Q: The target is a CBS domain-containing protein from Bacteria candidate phyla, possibly just one domain of it: MRLRVREVMTREPFTIDPDAPLATAMAVMRQKEIRHLPVVDDAGRLLGVLSDRDLRSAALAPALAEHLSRAARRRLQGIGATLERLRVRDAMTWGVVTTVPEATLAHAAAVMLERRVGSLPVCEEGRLVAMLTERDVLKALLMEMPPVRGLDPDTFLW

The starting design is a 92-residue minibinder: MKIVFYVRLPKRNLSPEEFKEFKEEVRDLAEALEDLAEENGLKLTVGSKDGRIYLQFDFIDPEDPNYLEKLDALIEALKEAGIPYNSVTIIL

The two are predicted to dock like this:
């Protein structure tokens, strides 16, 4: 593909602070219908990504405690696993592989496949500027291909 | 081509002295990575900018076909060296 990430990336992504309560992050992700929420500091520097899988893991641990041994329940209580007590940084994914606006879309897609991720933060010198999603990549593919008979790329992707 | 790791700081607001001390710890830990980098055709630099510490691996061959495999190897090497990081990027 000749396209660059900057041509198809999703600009102005919603973000959250690492010290925000995890319950706040869950509310944002539900209200905005997003599955991956980048976590940034005051300077917009990427620290991690919070996924709906991360939220489910953090939220379900207390609910499972009632089916566990006394020792397992004690361990869960000692961890402080409620959404109101956990901060975003306690549940987020650290060590995030990212891309840059200047990267080719082919390179970014290869990274997404290799890392088995559905989205890729787009950064400039470690600052978050966008997100690249699988949907963005698929839309770009259709932009460079002959029209699919009976399908409008804008209608098909929505 | 280069691979850049942005190191995770131990807390949100480091004094200038704390930052300098932590950067030196990172440099000491990164020494364990210098031979691995050279063996893989990479040149390691430890630096800082705008309150961040980074490990930069510059490719000697700018068209190295194995850069994704080398990214995976570096991720494992940082884990083994005990260098936590927030994010990593390949810059072509």
């Amino acid at each position: 593909m000749r396209l660059r990430v900057r041509e198809v990336m999703t600009r102005e992504p919603f973000t959250i602070d690492p010290d925000a309560p995890l319950a706040t992050a869950m509310a944002v992700m539900r209200q905005k219908e997003i599955r991956h929420l980048p976590v940034v500091d005051d300077a917009g520097r990427l620290l991690g990504v919070l996924s709906d899988r991360d939220l489910r893991s953090a939220a379900l641990a207390p609910a499972l405690a009632e089916h566990l041994s006394r020792a397992a329940r004690r361990r869960l209580q000692g961890i402080g696993a409620t959404l109101e007590r956990l901060r975003v940084r306690d549940a987020m994914t650290w060590g995030v592989v990212t891309t840059v606006p200047e990267a080719t879309l082919a390179h970014a897609a290869a990274v997404m496949l290799e890392r088995r991720v559905g989205s890729l933060p787009v950064c400039e010198e470690g600052r978050l500027v966008a997100m690249l999603t699988e949907r963005d990549v698929l839309k770009a593919l259709l932009m460079e291909m002959p029209p699919v008979r009976g399908l409008d790329p804008d209608t098909f992707l929505w | 081509m280069k691979i850049v790791f942005y190191v995770r700081l131990p807390k949100r607001n480091l004094s200038p002295e704390e930052f300098k001390e932590f950067k030196e710890e990172v440099r000491d830990l990164a020494e364990a990575l210098e031979d691995l980098a050279e063996e893989n055709g990479l040149k390691l630099t430890v630096g800082s900018k705008d309150g961040r510490i980074y490990l930069q691996f510059d490719f000697i061959d700018p068209e190295d076909p194995n850069y994704l495999e080398k990214l995976d190897a570096l991720i494992e090497a940082l884990k083994e060296a005990g260098i936590p990081y927030n994010s990593v990027t390949i810059i072509l």

Where do they meet?

A: The binder's fourth strand pairs, backbone to backbone, with target Gly95, Val96 and Thr98. Around it, the binder's other strands reach the target loops bearing Arg45 and Glu125, and its second helix faces target His107, Glu114 and Arg115. All structures and binding effects here are computed, and none has been tested experimentally.

Q: Call the best design so far the template. Trial 1 changes binder arginine 8 to methionine, tyrosine 67 to glycine and valine 88 to isoleucine. Does that strengthen or weaken the complex?

A: It is predicted to weaken it greatly. In the template, Arg8 rests against target Trp94, Tyr67 hydrogen-bonds to target His107, and Val88 pairs with the target strand while touching its Val97. The variant has no reliable pose, and no single mutation can be blamed.

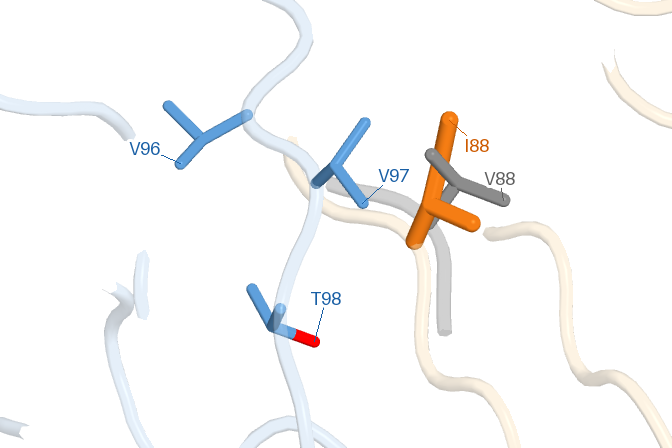
Valine 88 to isoleucine, overlaid on the template's pose, with the old side chain gray, the new one orange and target Val96, Val97 and Thr98 blue. Only one of the repeated predictions is pictured each time, with dashes for its possible hydrogen bonds; only those that persist from model to model count as bonds in the text.

Q: Trial 2 takes tyrosine 67 to isoleucine, aspartate 72 to tyrosine and asparagine 86 to leucine. Would I regret ordering it?

A: Probably; predicted binding is far worse, with no convincing placement. The mutations remove the groups that hydrogen-bond to target His107 and form a salt bridge with target Arg115, and replace a strand residue paired with target Gly95 and Val96. Any of these could matter.

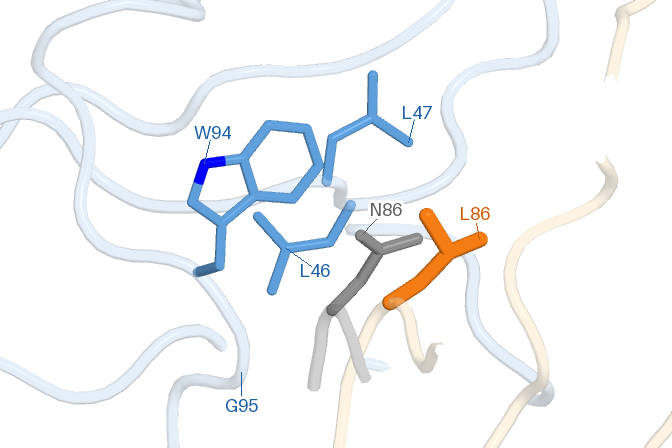
Asparagine 86 to leucine, near target Leu46, Leu47, Trp94 and Gly95.

Q: In trial 3, is the effect of lysine 11 to glutamate on affinity positive, negative or null?

A: Essentially null, as modelled. Neither side chain keeps contact with the target from this loop, which probably explains why the charge reversal is tolerated. The template keeps lysine.

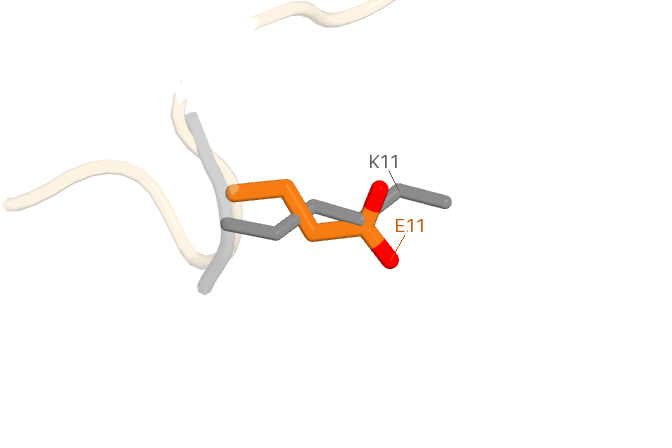
Lysine 11 to glutamate, with no target residue close enough to show.

Q: Do tyrosine 6 to histidine, arginine 8 to tyrosine and arginine 12 to leucine, in trial 4, tighten or loosen the complex?

A: They are expected to loosen it severely. Binder Tyr6 normally lies against target Glu125 and Gly126, and binder Arg8 against target Trp94. Leucine cannot reproduce Arg12's salt bridges to target Asp17 and Asp19, but with three mutations and no trustworthy pose, that is only one possible cause.

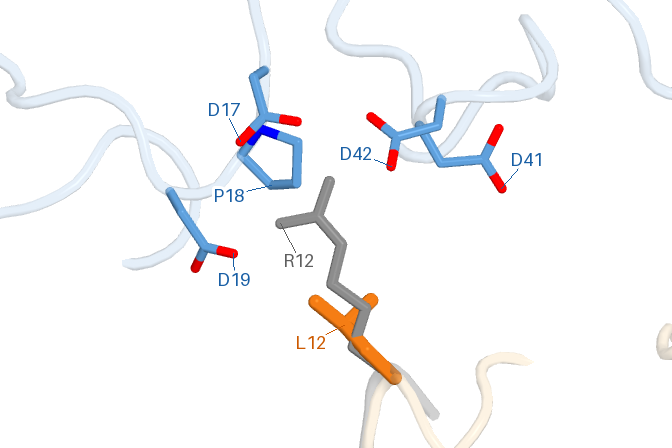
Arginine 12 to leucine, overlaid on the template's pose near target Asp17 and Asp19.

Q: Is trial 5, tyrosine 67 to alanine, an order I'd regret?

A: Not really; predicted binding hardly moves, and the template stays. This helix position loses target His107, and binder Tyr85 loses a backbone hydrogen bond to target Gly95, while binder Ile91 gains contact with target Val100. The ring at position 67 appears dispensable.

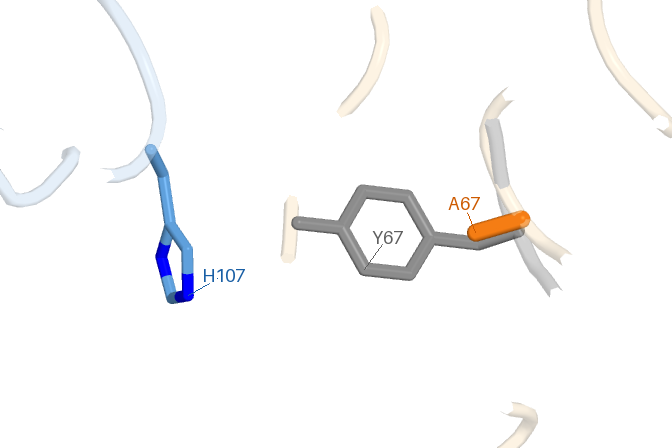
Tyrosine 67 to alanine, beside target His107.

Q: Trial 6 combines tyrosine 6 to proline, leucine 71 to methionine and leucine 92 to valine. Positive, negative or null?

A: Strongly negative in the prediction, leaving no dependable pose. In the template, Tyr6 meets the target's Glu125 loop, Leu71 grazes target Val97, and Leu92 leans on target His107. Proline lacks a backbone NH and could disrupt the binder's first strand, though its effect isn't isolated.

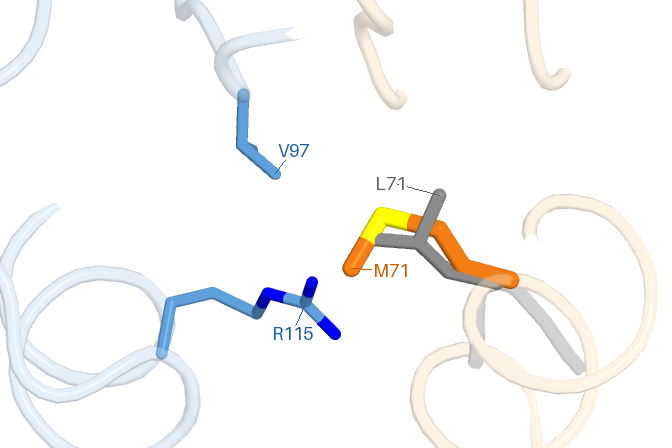
Leucine 71 to methionine, near target Val97 and Arg115.

Q: Does isoleucine 75 to valine, trial 7, strengthen or weaken the complex?

A: It weakens the modelled complex. From the second helix, Ile75 just reaches target Val97 and Arg115, while the shorter valine makes no lasting contact. Binder Leu68 gains contact with target Glu114, apparently without compensating. The extra carbon at position 75 may provide useful packing.

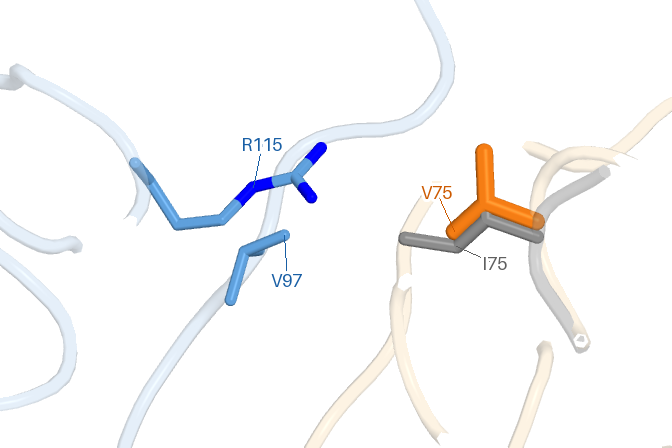
Isoleucine 75 to valine, near target Val97 and Arg115.

Q: Would I regret ordering trial 8, asparagine 86 to phenylalanine?

A: Probably; computed binding falls steeply. Asn86 sits against target Leu47 while its backbone pairs with target Gly95 and Val96. A large ring may not suit that arrangement, but the variant's placement is too uncertain to tell.

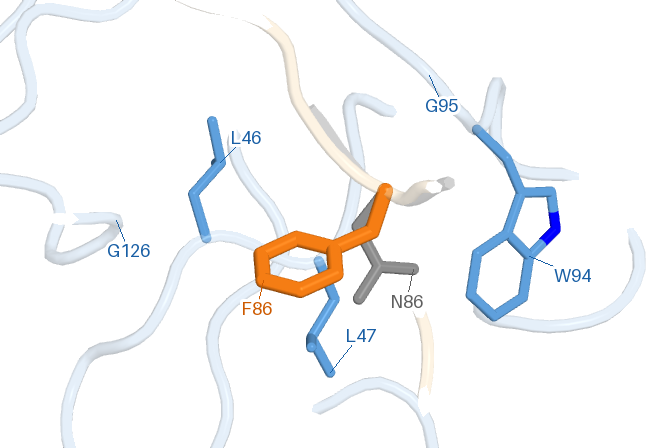
Asparagine 86 to phenylalanine, near target Leu47, Trp94 and Gly95.

Q: Trial 9 changes arginine 8 to leucine, asparagine 86 to isoleucine and serine 87 to isoleucine. Which way does affinity go?

A: Sharply down, by prediction, with no credible pose. The mutations alter contacts with target Trp94 and Leu47, as well as Ser87's light touch on target Leu46 and the paired strand. Given trial 8, losing Asn86 is a plausible contributor.

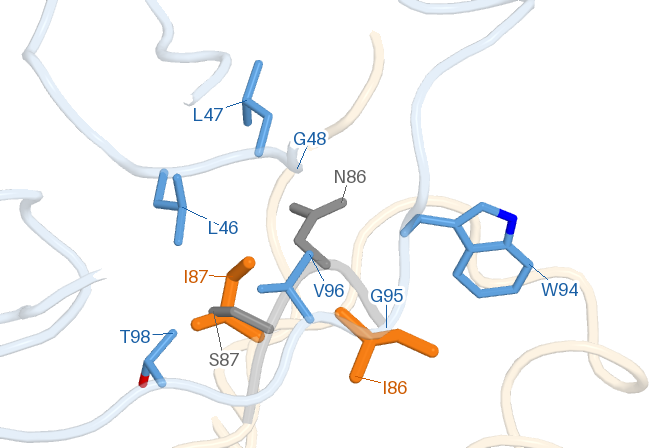
Asparagine 86 to isoleucine and serine 87 to isoleucine, near target Leu46, Leu47, Gly95 and Val96.

Q: Is the complex stronger or weaker with asparagine 86 to glutamine, trial 10?

A: Much weaker, as computed. Yet glutamine keeps the backbone pairing and the contact with target Leu47, adding a hydrogen bond to that residue's backbone and contact with target Trp94. These contacts don't explain the loss. Since both a ring and a longer amide fare badly, the position may need asparagine's compact shape. The starting design remains the template.

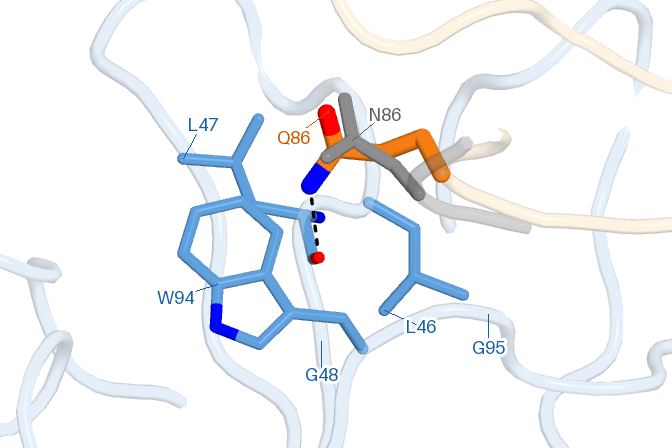
Asparagine 86 to glutamine, near target Leu47, Trp94 and Gly95.

Q: Would I regret trial 11, arginine 52 to glutamine?

A: No, it improves predicted binding and becomes the template. Arg52, on the third strand, presses a positive charge against target Arg45. Neutral glutamine preserves that packing, and the hydrogen bond shifts from the backbone of target Gly126 to that of Glu125. Relief of repulsion is the likely benefit. Binder Leu68 also meets target Glu114, though it does so in trial 7 too.

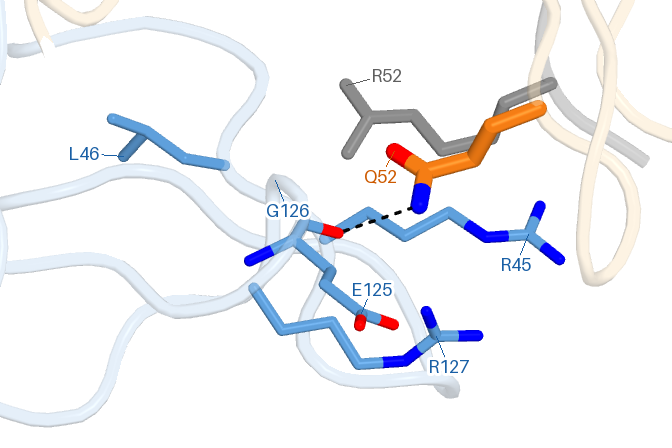
Arginine 52 to glutamine, near target Arg45, Glu125 and Gly126.

Q: Trial 12 puts lysine 11 to glutamate on this new template. Is the effect positive, negative or null?

A: Again about null in the prediction. The loop position still has no stable target contact with either charge, and the mutation is not kept.

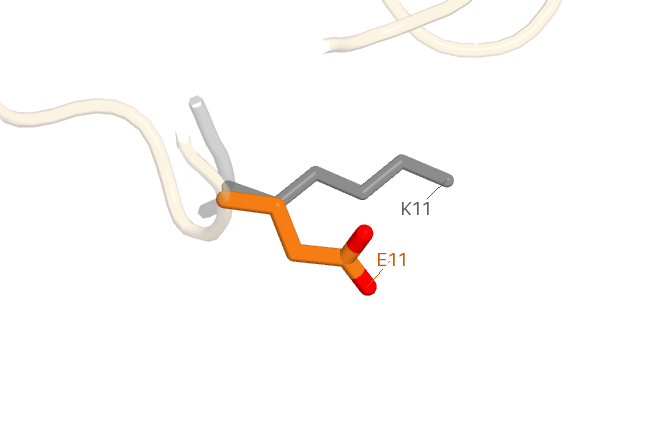
Lysine 11 to glutamate, with no target residue near enough to draw.

Q: Does trial 13, isoleucine 90 to glycine, strengthen or weaken the complex?

A: It is predicted to do neither, so isoleucine stays. On the fourth strand, Ile90 only brushes target Thr98 and Val111, and glycine similarly skims target Thr98 and Val100. Elsewhere, changes may offset each other: binder Asp50 gains a hydrogen bond with target Arg127, binder Arg12 escapes the like charge of target Arg89, and binder Tyr67 loses its bond to target His107.

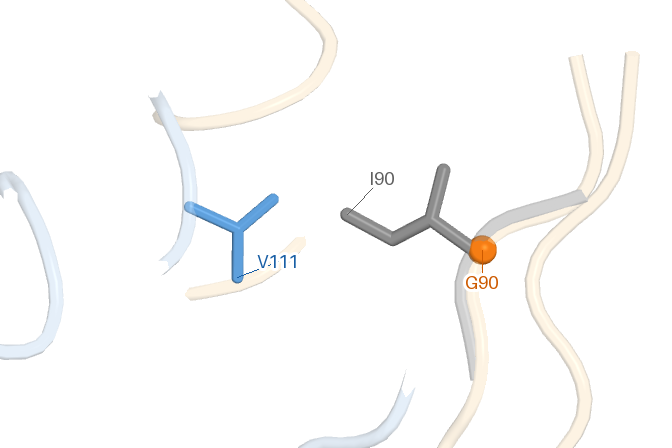
Isoleucine 90 to glycine, near target Val111.

Q: Trial 14 takes glutamate 38 to lysine, tyrosine 67 to serine and serine 87 to histidine. Would I regret that order?

A: Not really; expected binding is about the same, and none of it is carried forward. Position 38, on the first helix, makes no sustained contact either way. Ser67 gives up the bond to target His107, while His87 settles against target Leu46, Val96, Thr98, Cys123 and Gly126. That added contact brings no clear net gain in this combination.

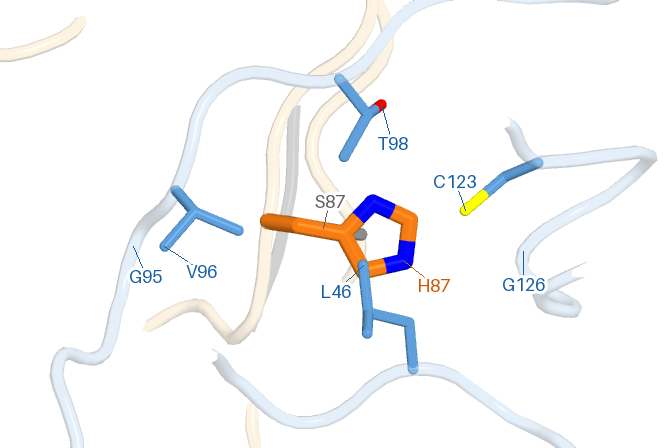
Serine 87 to histidine, among target Leu46, Val96, Thr98, Cys123 and Gly126.

Q: Trial 15 combines leucine 42 to glycine, serine 87 to histidine and leucine 92 to histidine. Is the effect positive, negative or null?

A: Positive, as predicted, and all three mutations are kept. Where serine hardly reaches, His87 lies against target Leu46, Val96, Thr98 and Gly126 and hydrogen-bonds to Leu46's backbone, a bond absent in trial 14. A polar ring plausibly suits this mix of nonpolar side chains and exposed backbone. His92 retains contact with target His107, and position 42, on the second strand, remains off the interface.

Binder Ile90 also extends the backbone pairing at target Thr98, and binder Tyr6 bonds to the backbone of target Gly126, while binder Tyr67 and Tyr85 lose their hydrogen bonds to the target. No mutation can take the credit alone.

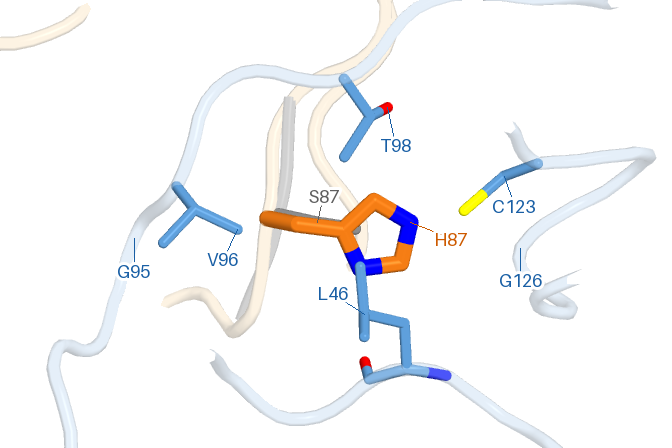
Serine 87 to histidine, beside target Leu46, Val96, Thr98 and Gly126.

Q: Which design is best overall?

A: The one from trial 15, predicted to bind far better than the start and with a confidently modelled interface. It carries Gly42, Gln52, His87 and His92: MKIVFYVRLPKRNLSPEEFKEFKEEVRDLAEALEDLAEENGGKLTVGSKDGQIYLQFDFIDPEDPNYLEKLDALIEALKEAGIPYNHVTIIH

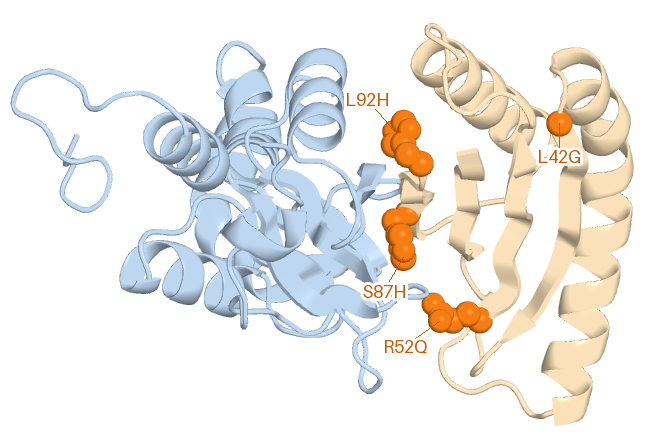
The final complex, with the target pale blue, the binder pale orange and side chains that differ from the start as orange spheres.

Q: What does this target want from a binder?

A: The predictions favor a binder strand, spanning positions 86 to 90, paired with target Gly95 through Thr98. They prefer asparagine at binder position 86, neutral glutamine at 52 beside target Arg45, and isoleucine over valine at binder position 75. Histidine at 87 fits well, though its benefit appears only in combination.

The best design also keeps binder Tyr6, Arg8 and Val88 for packing, Arg12 against target Asp17 and Asp19, and binder Asp72 against target Arg115, although none is tested alone. Binder positions 11, 67 and 90 tolerate the single mutations tried. The predictions argue against enlarging Asn86, placing a positive charge beside target Arg45, or replacing several established contact residues at once.